# Minibinder edits against a cyanobacterial DUF3368 domain-containing protein

The target is a DUF3368 domain-containing protein from Cyanophyceae.

Target sequence: MLIKRVIINSSPLIVLFKSKQTDLLPQLFDEILVPGAVWDEVTAGRKNDVAATGLMKVSWAQRIEMTEISPEVLAWDLGKGESAVLGLALKKPGFAVIIDDRAARRCAQSFGVVTMLF

Starting binder sequence: SKAEEIIRMIERAAENGDNARILVFLLDIILKEIKSSKEARKVFKDIFNDEEFKNLLFDKLTYPEEFREEFKEKYDEIKKVLDQ

Computed backbone of the complex, before any changes:
């Protein structure tokens, strides 16, 4: 598989945890990065939320802190999670993004970032 | 093989009944793989020519109409690449 490194947004993570199919991520990909903003969004849920507790338990998700997001990404006025995903993708060549939002997809495409639509 | 793993993921998602988003995601992965690899194209050509596989994808799925169109578009795109 040519795509082995991904950065994933909140909604795809939540869907996969709630459907109990997160195990497909480490089966498909070698590196799975979760920006700090996305991590915080997923884990801000209630104590019994499957996605919040599940993300903290898995070994394959790498939390990555962002110090700056490119003004070019910020100009698209996306959500915080999407902005972090795309900001990180611009700093990490060879990573594709897993996103569900059409505006975020258009932003990624404008920068030549490979997208996997969820 | 990776192709076999992806096919098993598709079968699992189809059996679970409410995984249209996961199926579209898996088709998108297949599309990218076959655009980048002649070996992947060979493997998936045989799979996508199998009428039982087509029936699995289209006959077992109950999903919202917006996913039906996106799913079909992705499937047709895959077939177009495989038939080149």
């Amino acid at each position: 598989m040519l795509i082995k490194r991904v950065i994933i947004n909140s909604s795809p993570l939540i869907v996969l945890f709630k459907s109990k199919q997160t195990d497909l991520l480490p089966q498909l990909f070698d590196e799975i990065l979760v920006p700090g903003a996305v991590w915080d969004e997923v884990t801000a849920g209630r104590k019994n939320d499957v996605a919040a507790t599940g993300l903290m338990k898995v070994s394959w998700a790498q939390r990555i802190e962002m110090t700056e997001i490119s003004p070019e990404v910020l100009a698209w006025d996306l959500g915080k999670g999407e902005s972090a995903v795309l900001g990180l993708a611009l700093k990490k060549p060879g990573f594709a993004v897993i996103i569900d939002d059409r505006a975020a997809r258009r932003c990624a495409q404008s920068f030549g970032v490979v997208t996997m639509l969820f | 093989s990776k192709a076999e793993e992806i096919i098993r993921m598709i079968e699992r998602a189809a059996e679970n009944g409410d995984n249209a988003r996961i199926l579209v995601f898996l088709l998108d992965i297949i599309l990218k793989e076959i655009k980048s690899s002649k070996e992947a194209r060979k493997v998936f050509k045989d799979i996508f020519n199998d009428e039982e596989f087509k029936n699995l994808l289209f006959d077992k799925l109950t999903y919202p109409e917006e996913f039906r169109e996106e799913f079909k578009e992705k499937y047709d795109e895959i077939k177009k690449v495989l038939d080149q």

All structures and outcomes described here are computed rather than measured, and real binding may differ.

## Trial 1: R21S/I29V

For the R21S/I29V variant, predicted binding to the target improves over the starting design. Both edits shorten side chains in the binder's second helix. Arg21 forms a salt bridge with target Asp100 and a hydrogen bond to the backbone of target Phe118, whereas Ser21 gives up both and simply rests against Phe118. Val29 keeps the contact that Ile29 makes with target Met116 and adds target Leu28. Elsewhere, binder Ile22 gains a contact with target Val15, and binder Asn19 loses its hydrogen bond to target Gln21.

The smaller residues may let the helix settle better against the target's hydrophobic side chains, although their contributions cannot be separated. Both edits are carried forward into the parent sequence, the best design so far.

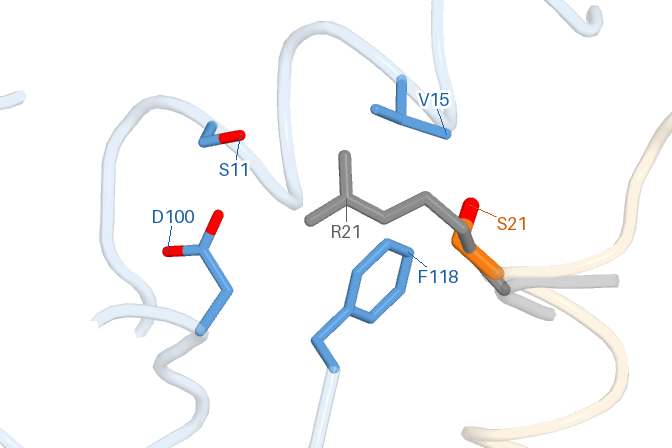
R21S is shown with target Ser11, Val15, Asp100 and Phe118, with the old side chain in gray, the new one in orange and target residues in blue, as in all close-ups. Here and below, any dashes link polar atoms that lie close in one sampled model; the description keeps to bonds found in a majority of the models.

## Trial 2: I6V/L26F

Compared with the parent sequence, I6V/L26F has a strongly negative computed effect on binding. Binder Ile6, in the first helix, and Leu26, in the second, each only graze target Leu28 in the parent. The variant cannot be placed reliably on the target, so its new contacts are unknown. Valine removes a methyl group at one position while phenylalanine adds a rigid ring at the other, and either could disturb how the helices fit around target Leu28. Neither edit is kept.

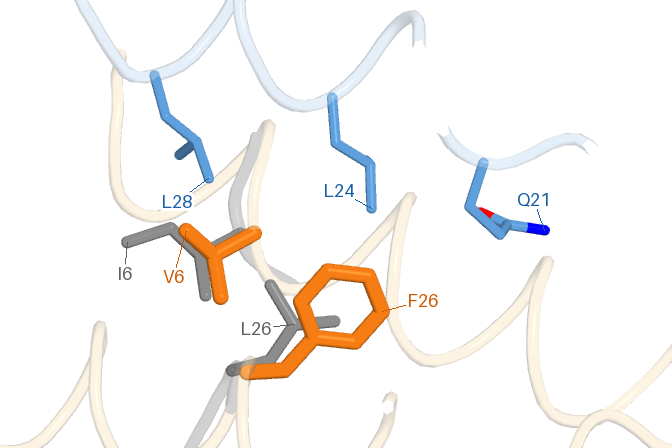
L26F and I6V are shown with target Gln21, Leu24 and Leu28.

## Trial 3: F25L/L26I

As far as binding the target goes, F25L/L26I is predicted to be highly detrimental. Binder Phe25, in the second helix, sits among target Leu28, Phe29, Ile98, Met116 and Phe118, while its neighbor Leu26 makes only slight contact with target Leu28. No dependable binding arrangement emerges for the variant. Leucine is hydrophobic but smaller than phenylalanine and may leave this pocket underfilled. The β-branched Ile26 could also contribute by altering the packing of the helix. The parent sequence is retained.

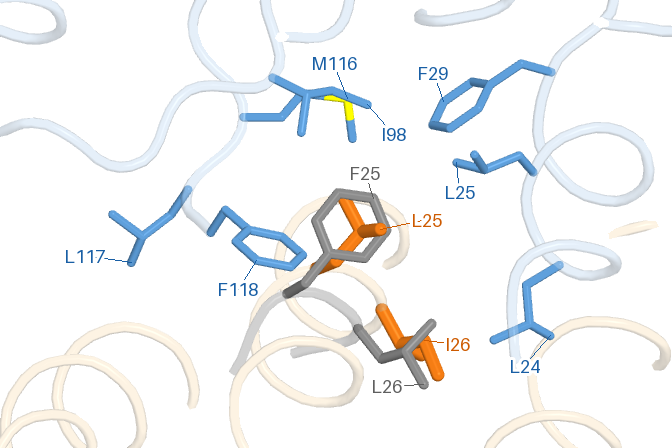
F25L and L26I are shown with target Leu24, Leu25, Phe29, Ile98, Met116, Leu117 and Phe118.

## Trial 4: R12L/I22A

When R12L/I22A is applied, the model expects contact with the target to weaken sharply. Binder Arg12, in the first helix, forms a salt bridge with target Asp23, hydrogen-bonds to the backbone of target Lys20 and lies against target Gln21. Binder Ile22, in the second helix, nestles against target Val15, Leu16 and Gln21.

The variant's position on the target is uncertain. Leucine cannot make the polar interactions of arginine, and alanine offers little of the nonpolar surface of isoleucine, so either loss could account for the result. Both edits are discarded.

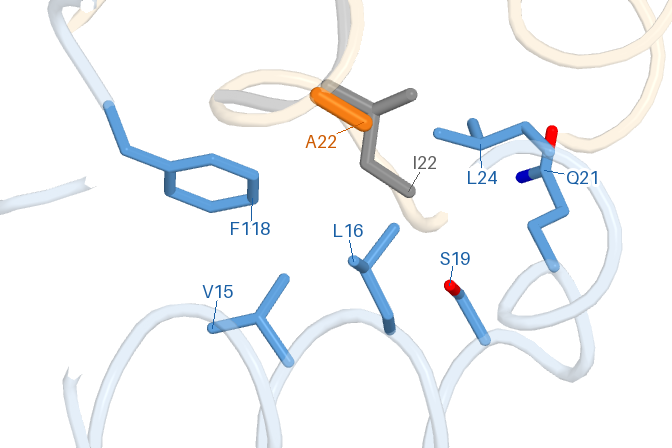
I22A is shown with target Val15, Leu16, Ser19, Gln21, Leu24 and Phe118, with the variant laid onto the parent's pose.

## Trial 5: D28K/S36F

For the D28K/S36F variant, predicted binding deteriorates severely. Both positions lie in the binder's second helix. Asp28 rests against target Leu117, a strand residue, and hydrogen-bonds to its backbone, while Ser36 just brushes target Leu2.

The model finds no convincing placement for the variant. A carboxylate can accept a hydrogen bond from a backbone amide, which the lysine side chain cannot, so D28K plausibly removes an anchor to the strand. A bulky Phe36 might also crowd the target's N-terminus. The parent sequence is unchanged.

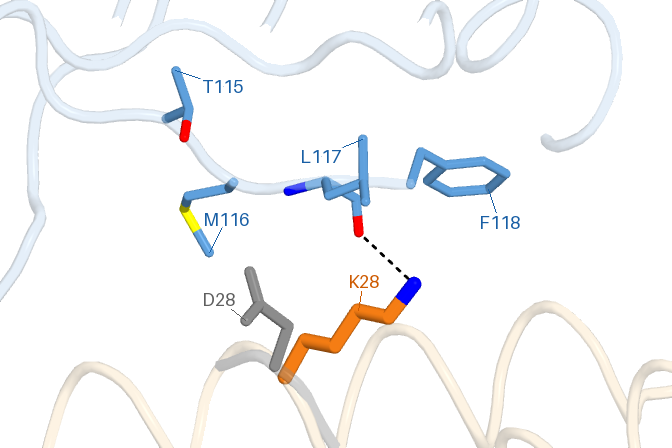
D28K is shown with target Thr115, Met116, Leu117 and Phe118.

## Trial 6: F25H

The computed outcome of F25H, relative to the parent sequence, is strongly negative for binding. The hydrophobic contacts of binder Phe25 with target Leu28, Phe29, Ile98, Met116 and Phe118 give way to a complex with no well-defined geometry. Histidine keeps a flat ring, but a smaller and more polar one whose nitrogens need hydrogen-bond partners.

This single edit shows that the prediction depends heavily on position 25. Together with trial 3, it suggests that the pocket needs both the size and the nonpolar character of phenylalanine. Phe25 stays.

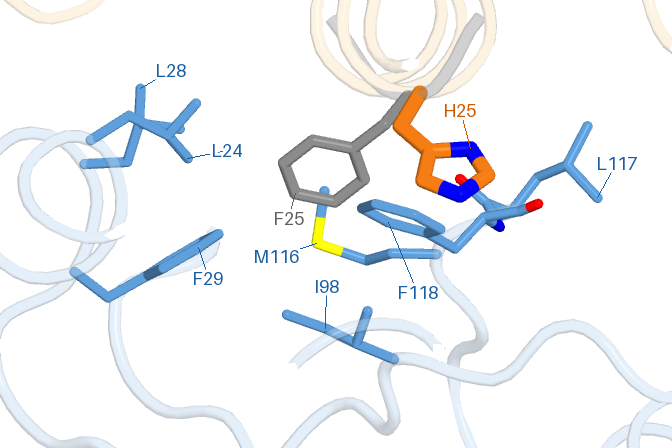
F25H is shown with target Leu24, Leu28, Phe29, Ile98, Met116, Leu117 and Phe118, with the variant laid onto the parent's pose.

## Trial 7: K2I/R12V

For binding to the target, K2I/R12V is modelled as very detrimental. Binder Lys2, at the start of the first helix, lies near the like-charged target Lys4, so isoleucine might be expected to relieve some repulsion. Valine at binder position 12, however, cannot reproduce the bonds from Arg12 to target Asp23 and the Lys20 backbone, and it is a weaker helix former.

The variant has no trustworthy docked structure. As in trial 4, replacing Arg12 accompanies a large predicted loss, but a second edit again prevents firm attribution. Neither edit is carried forward.

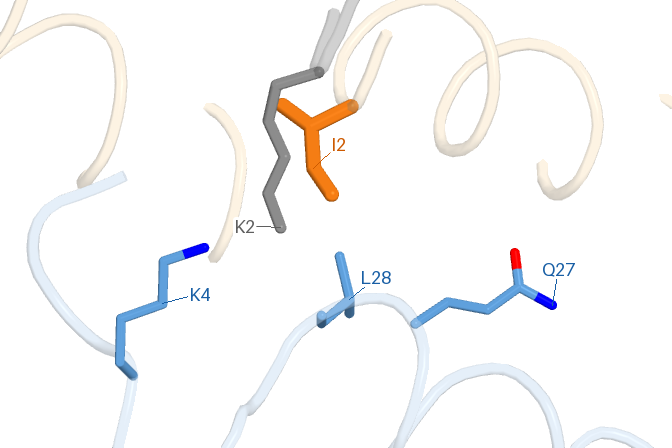
K2I is shown with target Lys4, Gln27 and Leu28.

## Trial 8: E5R/D28S

With E5R/D28S applied, predicted contact with the target weakens greatly. In the binder's first helix, Arg5 lies against target Gln27, which Glu5 only skims. In the second helix, Ser28 loses the hydrogen bond that Asp28 makes to the backbone of target Leu117 and is left almost out of reach of that residue.

Serine is probably too short to replace aspartate here. That reading agrees with trial 5, although the charge reversal at position 5 may carry its own cost. The parent sequence is retained.

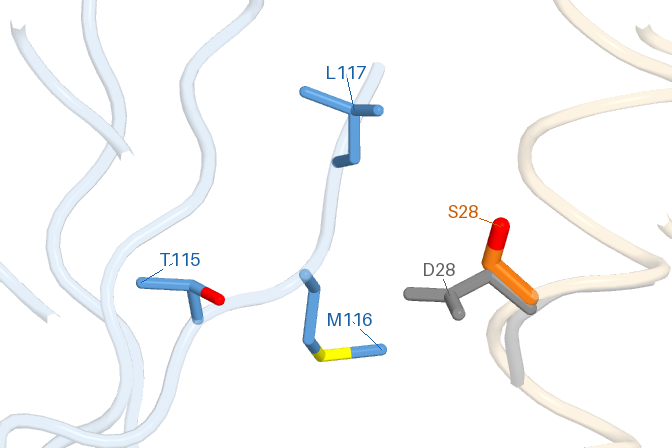
D28S is shown with target Thr115, Met116 and Leu117.

## Trial 9: I6V

For the I6V variant, binding to the target is expected to deteriorate. Binder Ile6 and Val6 both make only marginal contact with target Leu28, so the contacts do not explain the difference. The missing methyl group may matter for packing within the binder.

The decline is milder than that of I6V/L26F in trial 2, which suggests that Phe26 adds to the loss there. Ile6 is kept.

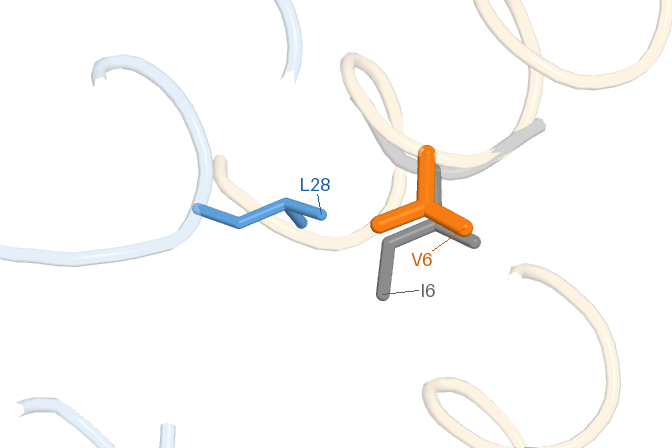
I6V is shown with target Leu28.

## Trial 10: M9I/I22T

Against the parent sequence, M9I/I22T gives a strongly negative computed outcome for binding. Binder Met9, in the first helix, stretches across target Leu24, Gln27 and Leu28, while binder Ile22 meets target Val15, Leu16 and Gln21.

The model cannot settle on a bound position for the variant. Isoleucine branches close to the backbone and may fit poorly where the flexible methionine lies. Threonine shortens residue 22 and brings a hydroxyl group to a largely nonpolar patch. Either change could be responsible, and both are dropped.

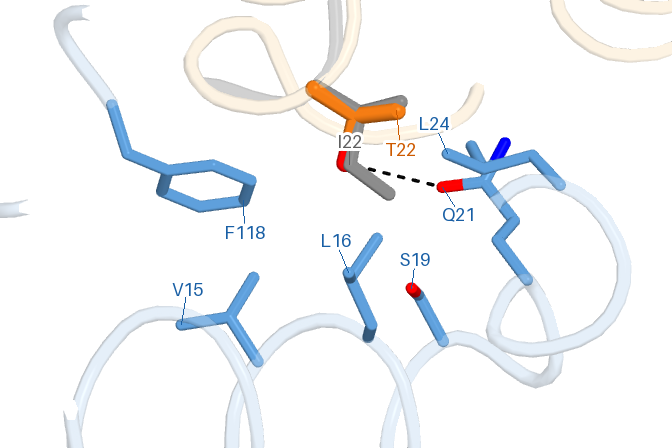
I22T is shown with target Val15, Leu16, Ser19, Gln21, Leu24 and Phe118.

## Trial 11: K2R/E5L

In terms of binding the target, K2R/E5L is predicted to be beneficial. Both edits lie near the start of the binder's first helix. Arg2 remains close to the positive charge of target Lys4, but its guanidinium group adds a hydrogen bond to the backbone of target Leu28. Leu5 sits against target Gln27 more fully than Glu5 does. Binder Glu33 also gains a contact with target Leu2.

The new hydrogen bond and closer packing may secure this end of the helix, though the pair does not reveal which matters more. Both edits join the parent sequence.

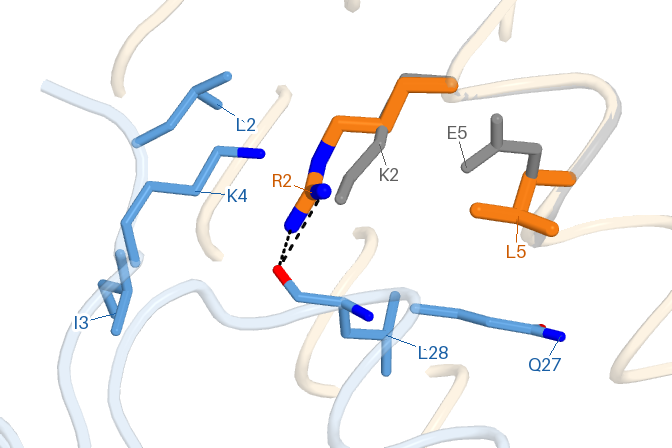
K2R and E5L are shown with target Leu2, Ile3, Lys4, Gln27 and Leu28.

## Trial 12: L5T

When L5T is applied, predicted binding persists essentially unchanged. The shorter, more polar Thr5 keeps only a glancing contact with target Gln27, against which binder Leu5 rests. Close packing here therefore seems to contribute little, and the gain in trial 11 may owe more to Arg2 or to removing the glutamate. The parent sequence keeps Leu5.

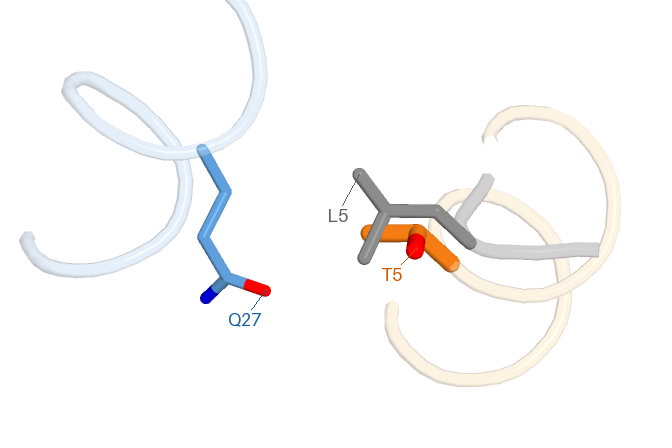
L5T is shown with target Gln27.

## Trial 13: I6Y/A13V

For the I6Y/A13V variant, modelled binding deteriorates. Both edits enlarge side chains in the binder's first helix. Tyr6 contacts target Leu28, as Ile6 does in the current parent. Val13 retains the faint contact of Ala13 with target Gln21 and also brushes target Leu24.

Several other contacts shift. Binder Arg2 loses its hydrogen bond to the backbone of target Leu28, and binder Leu5 loses its packing against target Gln27. Binder Arg12 trades its hydrogen bond to the backbone of target Lys20 for one to Gln21, and binder Phe25 gains contact with target Leu28. The added bulk may displace the first helix, but neither edit is isolated and neither is kept.

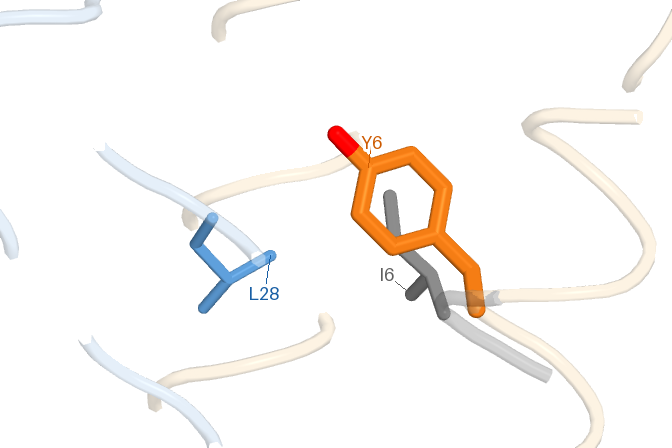
I6Y is shown with target Leu28.

## Trial 14: R2K/I22K

The computed effect of R2K/I22K on binding is strongly negative relative to the parent sequence. R2K reverts the binder residue that hydrogen-bonds to the backbone of target Leu28, and I22K puts a charge where binder Ile22 meets target Leu16 and Gln21.

The variant lacks a credible binding mode. Earlier parents form well-defined predicted complexes with Lys2, so Lys22 is the likelier cause, perhaps because burying its charge is costly. Both edits are discarded.

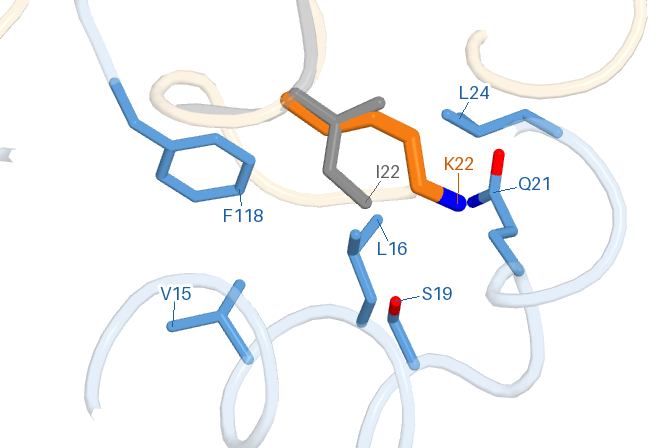
I22K is shown with target Val15, Leu16, Ser19, Gln21, Leu24 and Phe118, with the variant laid onto the parent's pose.

## Trial 15: I22Q

As far as predicted binding goes, I22Q is highly detrimental. With glutamine replacing the binder isoleucine that lies against target Leu16 and Gln21, the model no longer places the binder with any certainty.

This edit isolates position 22 and shows that even an uncharged polar residue of similar size is poorly tolerated. Along with the alanine, threonine and lysine variants, it suggests a need for a substantial nonpolar side chain. Ile22 stays.

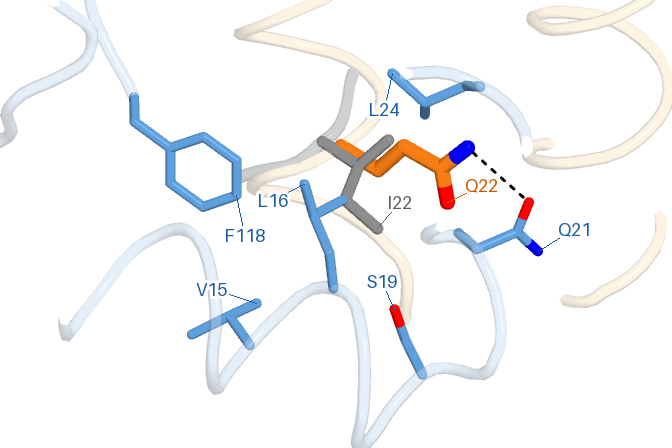
I22Q is shown with target Val15, Leu16, Ser19, Gln21, Leu24 and Phe118.

## Trial 16: M9L

When M9L is applied, binding to the target is predicted to strengthen. In the binder's first helix, Leu9 keeps the contacts of Met9 with target Leu24 and Leu28 but no longer reaches Gln27. Binder Arg12 also loses its hydrogen bond to the backbone of target Lys20.

These losses do not explain the gain. Leucine favors helices and is less flexible than methionine, so it may fit the target leucines at a lower conformational cost. Unlike the isoleucine of trial 10, it is not β-branched, although that variant also changes position 22. M9L is carried forward.

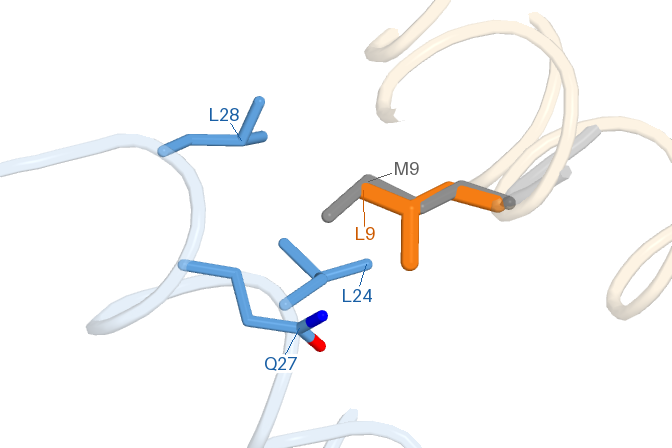
M9L is shown with target Leu24, Gln27 and Leu28.

## Final design

The best design overall carries K2R/E5L/M9L/R21S/I29V. It is predicted to bind far better than the starting design, with a confidently modelled interface.

Final binder sequence: SRAELIIRLIERAAENGDNASILVFLLDVILKEIKSSKEARKVFKDIFNDEEFKNLLFDKLTYPEEFREEFKEKYDEIKKVLDQ

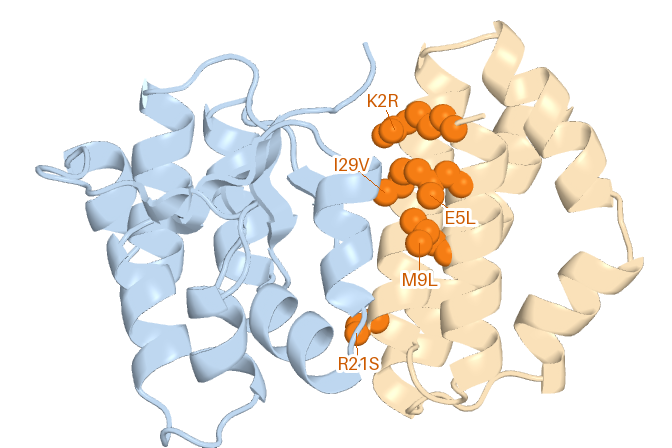
The whole final complex is shown with the target in pale blue, the binder in pale orange and the side chains that differ from the start as orange spheres.

## What the target wants from a binder

The predictions favor a hydrophobic center on the binder's second helix. Phe25 fills the pocket formed by target Phe29, Ile98, Met116 and Phe118, and Ile22 covers target Val15, Leu16 and Gln21. Single edits support the importance of both positions, and smaller or polar replacements are best avoided. Nearby, the compact Ser21 and Val29 are favored as a pair, against target Phe118 and Met116 respectively.

On the first helix, the predictions prefer leucine to methionine at position 9, facing target Leu24 and Leu28. They also favor keeping Ile6, while position 5 accepts leucine or threonine. Added bulk at positions 6 and 13 together is disfavored, as is the variant carrying Phe26.

Polar contacts surround this center. Binder Arg12 pairs with target Asp23, and binder Arg2, Asp28 and Lys32 hydrogen-bond to the backbones of target Leu28, Leu117 and Thr115, respectively. Lys32 is untested, and the others are changed only in paired edits, so the evidence is less direct. Even so, every variant lacking Arg12 or Asp28 is predicted to bind far worse, which favors keeping a long, positive side chain at position 12 and a hydrogen-bond acceptor able to reach the target strand at position 28.